Nanobody design against chloroplast translation initiation factor IF-1

The target is chloroplast IF-1 from flowering plants, a small protein that helps start translation.

Target sequence: MKEQKWVHEGLITESLPNGMFRVRLDNEDLILGYISGRIRRSFIRILPGDRVKIEVSRYDSTRGRIIYRLRNKDSND

The site is a patch of strands and neighbouring loops, engaged by a nanobody (VHH) numbered sequentially along its chain.

Starting nanobody: EVQLVESGGGLVQPGGSLRLSCTASGMDVSGYRLGWYRQAPGNQRELAATISTGGSTNYADSVKGRFTISRDKNTVYLQMNSLKPEDTAVYYCHLAKVGRGATIEQYWGQGTQVTVSS

This is the structural model for those sequences.
């Protein structure tokens, strides 16, 4: 397909209304993220502090689709 | 009133250089990600380069190594070197900020034509 997508890693900094999240990418951009259907169907909860992979279209860099929750290494495991 | 004024476009030979600028008026652009999109005839508008509030840059693969985005106060620049006919497009500056809630505050310039032709 003609659409090019950039996959970035980032940190979920805030849960927002309507199933959206504020995501700080590792390149320091702030974007709005929404979970993919694959993530939703897998019953994966996305919370502030989680690191994610997010697809950003080169046609709209302000939004991205969260496609994967990265392994969490915080102290609460 | 918010206005974005682009300049620096024009006709240039392959291998040449142009420097685009876009100045915002009527607003404080701190906190906004700045960028340049481009639209060639018959194509969808696409991102060429962005620069975050913290100065981090991203580039489309097709321009990486040839274009440099920078920002200074209310102005964003795009230095375009080693221009190719494929870079011919209308270039639009774009400002975006994640606002309250799940909102995006964004503004678009009117576009400036860049034509690369011998």
């Amino acid at each position: 397909m003609k659409e090019q997508k950039w996959v970035h890693e980032g940190l979920i900094t805030e849960s927002l209304p309507n199933g959206m999240f504020r995501v700080r990418l590792d390149n320091e951009d702030l974007i709005l993220g929404y979970i993919s259907g694959r993530i939703r169907r897998s019953f994966i909860r996305i919370l502030p502090g989680d690191r994610v992979k997010i697809e950003v279209s080169r046609y709209d860099s302000t939004r991205g689709r969260i496609i994967y929750r990265l392994r969490n290494k915080d102290s609460n495991d | 009133e918010v206005q974005l004024v682009e300049s620096g476009g024009g006709l240039v030979q392959p291998g040449g250089s142009l420097r685009l600028s876009c100045t915002a008026s009527g607003m404080d652009v701190s906190g906004y990600r700045l960028g340049w999109y481009r639209q060639a005839p018959g194509n969808q508008r696409e991102l060429a380069a962005t620069i975050s509030t913290g100065g981090s840059t991203n580039y489309a693969d097709s321009v990486k190594g040839r274009f440099t985005i920078s920002r200074d106060k209310n102005t964003v620049y795009l230095q375009m070197n080693s221009l190719k006919p494929e870079d011919t497009a209308v270039y639009y500056c774009h400002l975006a900020k994640v606002g309250r809630g799940a909102t995006i505050e964004q503004y678009w310039g009117q576009g400036t034509q860049v034509t690369v032709s011998s």

Initially, the binder's CDR3 rests on target Leu30, Ile31 and Leu32, while its framework meets the target loop from Arg58 to Ser61. All structures and outcomes here are computed, and none has been tested experimentally. Each round mutates the best design so far, called the template.

Round 1. Gly31 to Arg and Arg33 to Phe, both in CDR1, are predicted to be neutral, so the template stays. Phe33 keeps the arginine's packing against target Asp29 but gives up its hydrogen bonds to Leu30 and Ser61, suggesting these are dispensable. Position 31 has no steady contact either way.

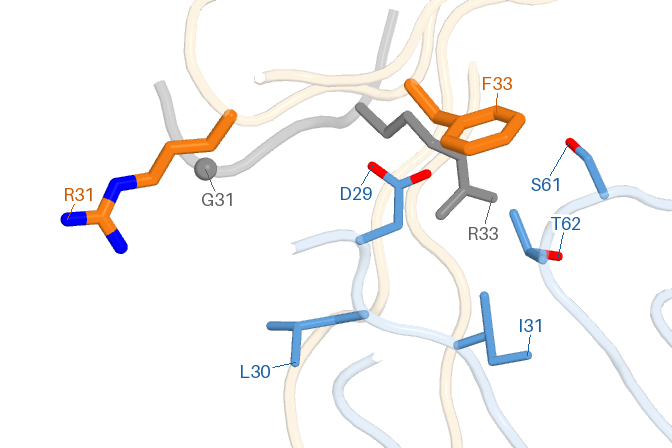
Arg33 to Phe and Gly31 to Arg near target Asp29 and Ser61, with old side chains gray, new ones orange and target residues blue. Dashes in these pictures mark polar contacts in a single prediction; a bond that most other predictions lack is treated as absent in the text.

Round 2. Tyr59 to His in CDR2 and Gly101 to Glu in CDR3 leave the ranking about level. Both are peripheral: binder position 59 loses a faint contact with target Trp6, and Glu101 only grazes target Pro17. Neither is kept.

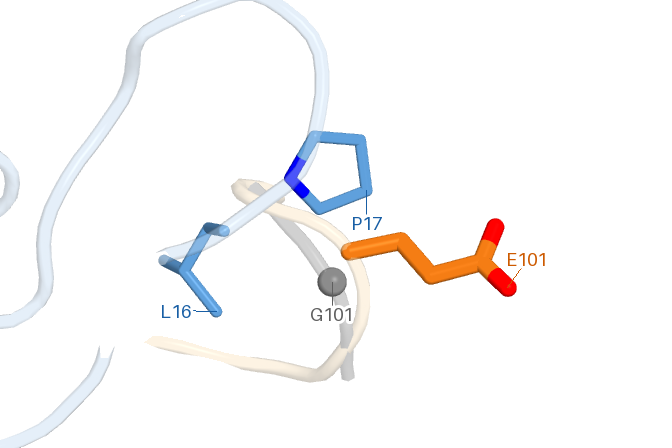
Gly101 to Glu beside target Leu16 and Pro17.

Round 3. With Arg33 to Trp and CDR3 Thr103 to Asn, the design ranks lower and has no reliable binding pose. Thr103 only skimmed target Leu32, whereas Arg33 sat against Asp29 and Ser61. Tryptophan may be too bulky there, though the pair is not separated.

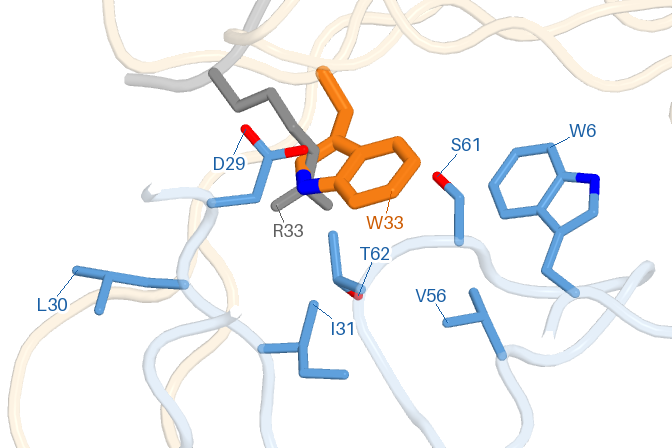
Arg33 to Trp among target Asp29, Leu30 and Ser61.

Round 4. Gly54 to Leu in CDR2 with Val98 to Asn in CDR3 leaves predicted affinity about unchanged. Polar Asn98 trades valine's hydrophobic contacts with target Leu30, Ile31 and Leu32 for packing on Arg22. Leu54, like the glycine, just brushes target Glu28. The template stands.

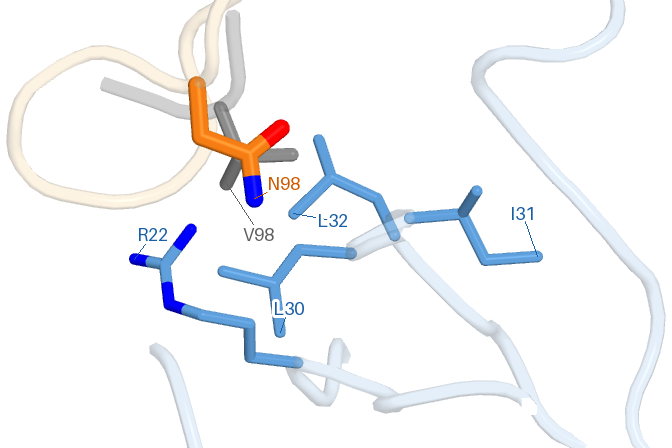
Val98 to Asn near target Arg22 and Leu30 to Leu32.

Round 5. Gly54 to Lys and Val98 to Trp are also predicted to be neutral and are not kept. Trp98 retains valine's contacts and reaches target Leu16 and Arg22, but binder Ile104 loses Leu32, perhaps offsetting the gain. Lys54 forms no salt bridge with target Glu28.

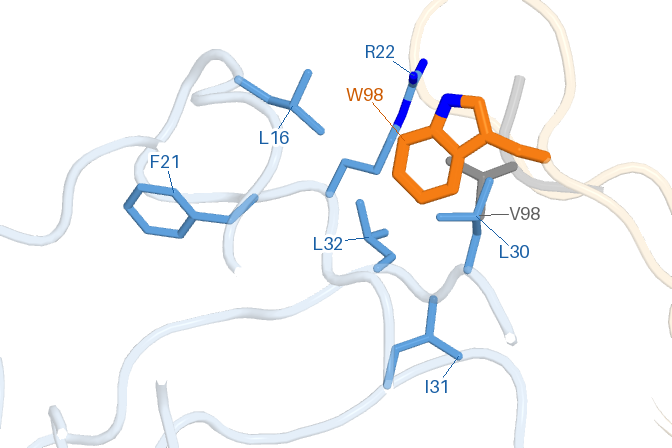
Val98 to Trp with target Leu16, Arg22 and Leu30 to Leu32.

Round 6. Lys97 to Leu and Thr103 to Asn, both in CDR3, make no real difference to the ranking or the template. Neither new side chain steadily contacts the target. Since Asn103 is tolerated here, Trp33 is the likelier cause of the drop in round 3.

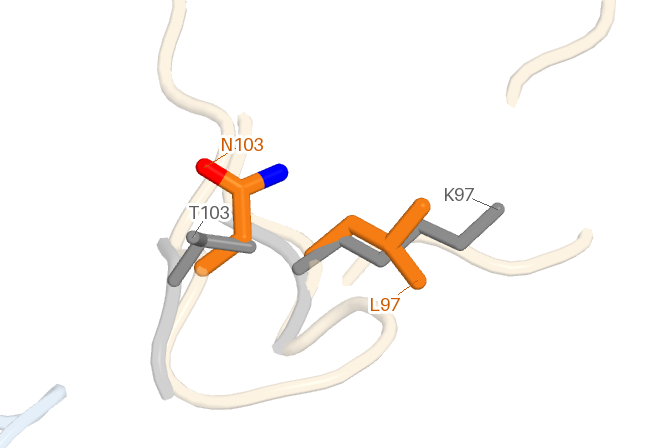
Thr103 to Asn and Lys97 to Leu, with no target residue close enough to draw.

Round 7. Ser56 to Lys in CDR2 and His94 to Leu at the base of CDR3 are predicted to be deleterious, leaving no dependable pose. Ser56 packed against target Asn27, where a long lysine may not fit. His94 only grazed target Thr62, but could help support its own loop.

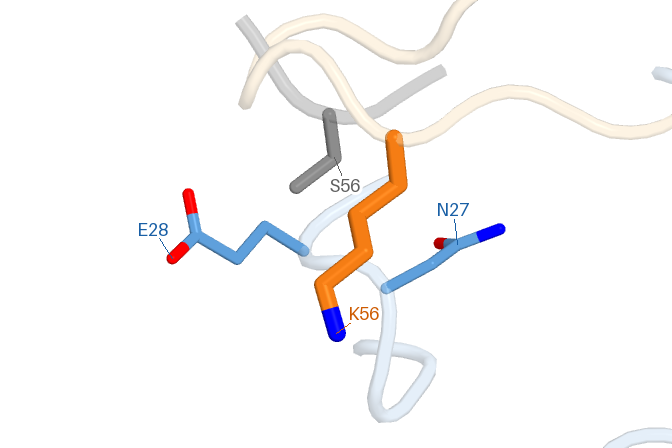
Ser56 to Lys beside target Asn27 and Glu28.

Round 8. Ser56 to Asn with CDR3 Ile104 to Phe ranks lower, again without a trustworthy pose. Ile104 lay against target Leu32, Thr62 and Arg63, a spot that may not accommodate a rigid ring. Enlarging Ser56 is an equally plausible cause.

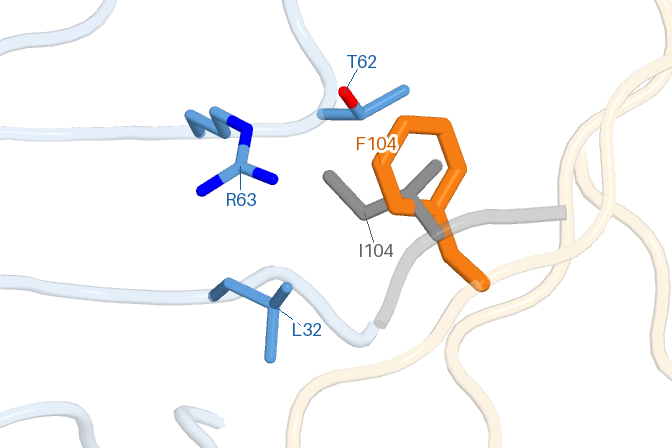
Ile104 to Phe against target Leu32, Thr62 and Arg63.

Round 9. Val98 to Pro and Ile104 to Met leave predicted affinity much the same, and the template is retained. Pro98 packs on target Arg22 and Leu30, letting go of Ile31 and Leu32. Met104 loses Arg63 but holds Leu32 and Thr62, so a flexible hydrophobic chain seems an adequate substitute.

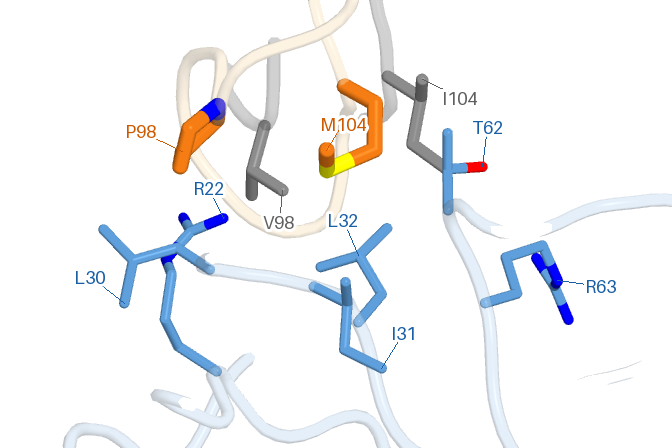
Ile104 to Met and Val98 to Pro near target Arg22, Leu30, Leu32 and Thr62.

Round 10. With Arg33 to Ile and CDR2 Asn58 to Glu, predicted affinity is much higher, and this design becomes the template. Ile33 packs on target Asp29 and Ser61 without the arginine's hydrogen bonds. Asn58 hardly reached target His8, but the longer Glu58 hydrogen-bonds to it and packs against both His8 and Trp6. Binder Tyr59 also gains a backbone hydrogen bond to Trp6. This new anchorage may explain the gain, although neither mutation is tried alone.

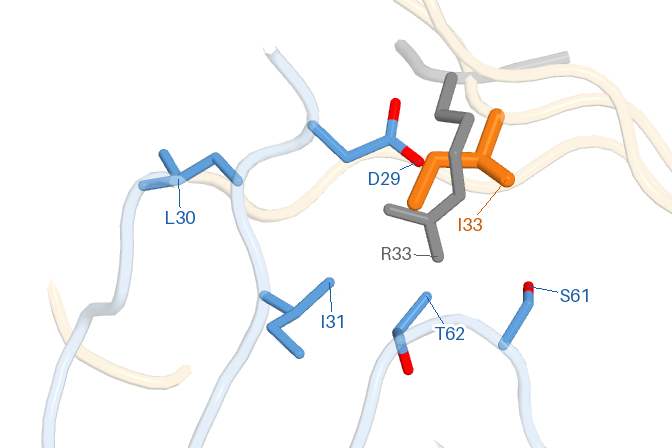
Arg33 to Ile beside target Asp29, Leu30 and Ser61.

Round 11. Arg100 to Glu and Ile104 to Glu, both in CDR3, are predicted to destabilize the complex strongly. Glu104 gains a salt bridge to target Arg63 and a hydrogen bond to Thr62, but abandons Leu32 and sits near the negative Asp60. Lost hydrophobic packing and repulsion probably outweigh the new bonds. Position 100 remains marginal to target Arg22.

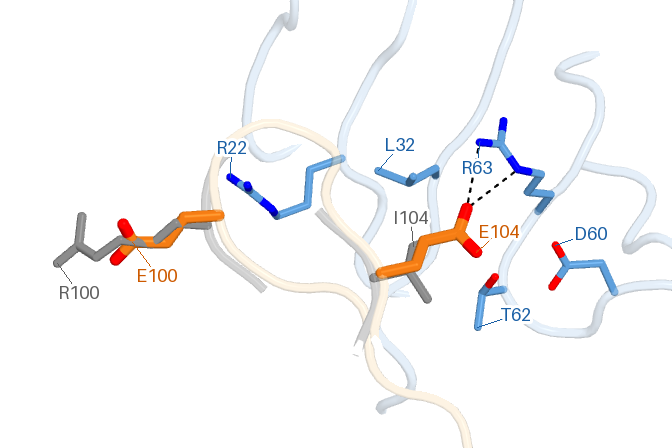
Ile104 to Glu and Arg100 to Glu with target Arg22, Leu32, Asp60, Thr62 and Arg63.

Round 12. Gly54 to Leu with CDR3 Ala96 to Leu ranks lower. The leucines now pack on target Glu28 and Thr62, respectively, but binder Ile33 and Leu47 lose their packing on target Ser61, and binder Tyr37 its packing on target Tyr59. The added bulk may displace that target loop. Leu54 was tolerated on the earlier template, which points tentatively to Leu96.

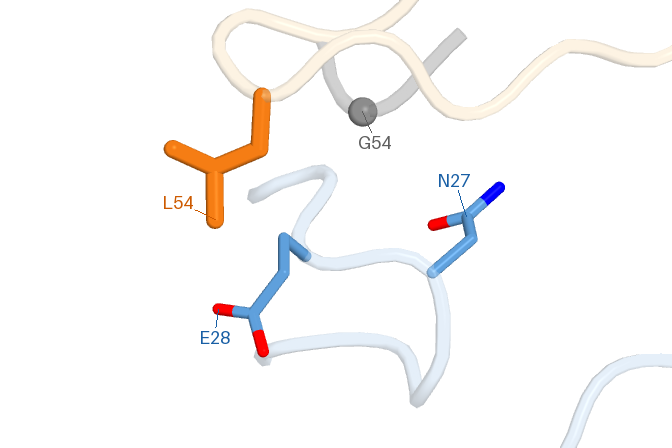
Gly54 to Leu next to target Asn27 and Glu28.

Round 13. Gly31 to Lys and CDR3 Gly99 to Leu are predicted to be beneficial, giving a new template. Lys31 has no steady target contact, and Leu99 keeps the glycine's backbone hydrogen bond to target Arg22. Elsewhere, binder Tyr37 gains a hydrogen bond to Ser61 and Thr53 one to the Glu28 backbone, while some packing is lost. The new side chains' contacts do not explain the gain; replacing glycines may steady the loops.

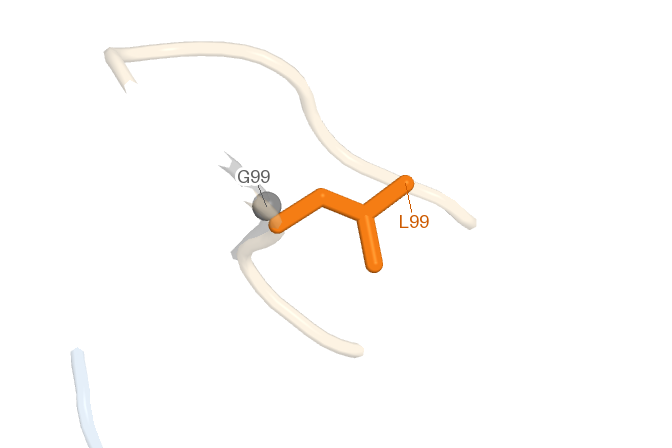
Gly99 to Leu, with no target residue close enough to draw.

Round 14. Leu34 to Ala in CDR1 and Ala102 to Glu in CDR3 rank about level with the template, which stays. Position 34 makes no lasting target contact. Position 102 shifts its packing from target Leu32 to Leu16, apparently an even trade.

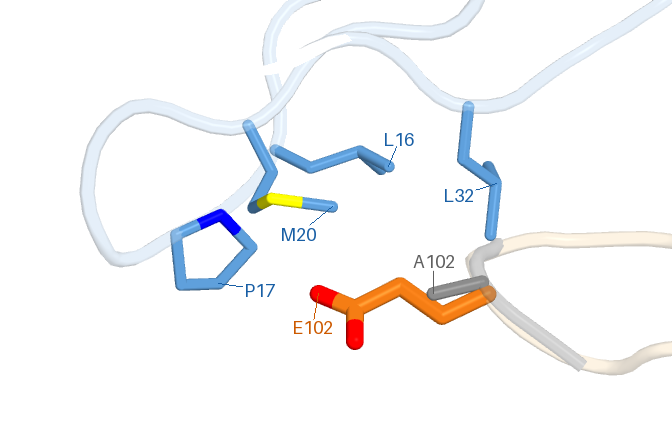
Ala102 to Glu near target Leu16 and Leu32.

Round 15. After Tyr59 to Phe and Leu99 to Tyr, predicted affinity is much lower. Phe59 grazes target Trp6 as before, and Tyr99 keeps the backbone hydrogen bond to target Arg22, but binder Gly101 loses its own bond to that arginine. An aromatic residue at 99 may distort CDR3, though the missing hydroxyl at 59 could contribute.

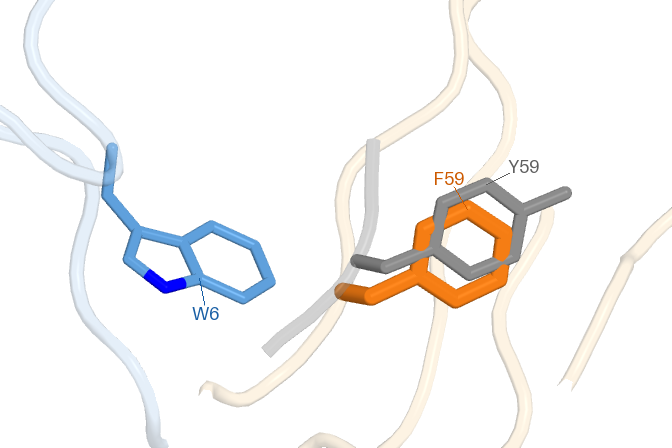
Tyr59 to Phe beside target Trp6.

Round 16. Ile33 to Val with Leu99 to Trp ranks far lower, and no convincing pose emerges. The shorter valine may weaken packing on target Asp29. Trp99 would fit the idea that large rings disturb the loop bonded to target Arg22, but the effects cannot be separated.

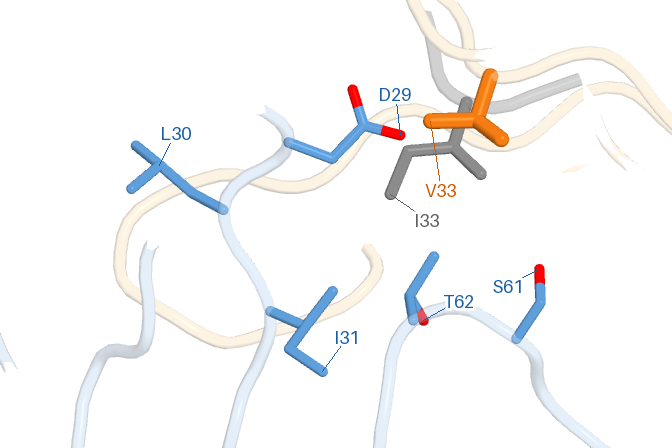
Ile33 to Val near target Asp29 and Ser61.

Round 17. CDR2 Thr53 to Lys and Ala96 to Ile are predicted to be strongly deleterious. The nanobody adopts a different pose, with neither residue in steady contact. Thr53 had hydrogen-bonded to target Asp29 and the Glu28 backbone, a close fit that lysine probably cannot reproduce despite its complementary charge. Ile96 may also crowd target Thr62.

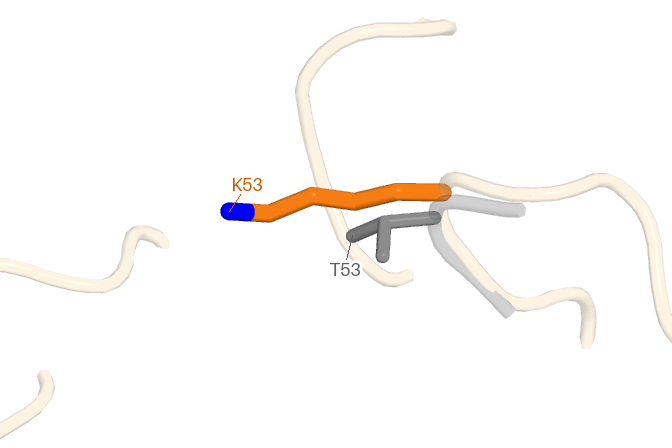
Thr53 to Lys, with the old binder laid onto the new pose and no target residue close enough to draw.

The best design is the round 13 template, which carries Gly31 to Lys, Arg33 to Ile, Asn58 to Glu and Gly99 to Leu. It ranks far higher than the start and has a confidently predicted interface.

Final nanobody: EVQLVESGGGLVQPGGSLRLSCTASGMDVSKYILGWYRQAPGNQRELAATISTGGSTEYADSVKGRFTISRDKNTVYLQMNSLKPEDTAVYYCHLAKVLRGATIEQYWGQGTQVTVSS

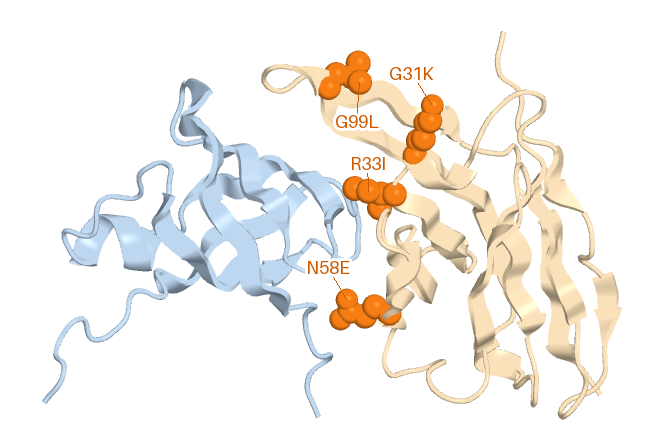
The final complex, with the target pale blue, the binder pale orange and the mutated side chains as orange spheres.

For this target, the predictions favor a binder that combines hydrophobic packing with short polar contacts. CDR3 covers the target's Leu30 to Leu32 patch with Val98, Ala102 and Ile104; position 98 is permissive, while 104 seems to need an isoleucine-like or methionine-like chain. The backbone at binder 99 and 101 holds target Arg22. CDR2 meets target Asn27 to Asp29 with small residues, Ser52, Thr53 and Gly54. The highest-ranked designs pair Ile33 against target Asp29 with Glu58 at target Trp6 and His8, and do best with Lys31 and Leu99 added. In the framework, Glu46 forms a salt bridge with target Arg58, and Tyr37, Gln44 and Leu47 also grip that loop.

Because all mutations come in pairs, the cautions are inferences. The predictions disfavor tryptophan at binder 33, large rings at 99, a ring or negative charge at 104, and larger residues at 53, 56 and 96.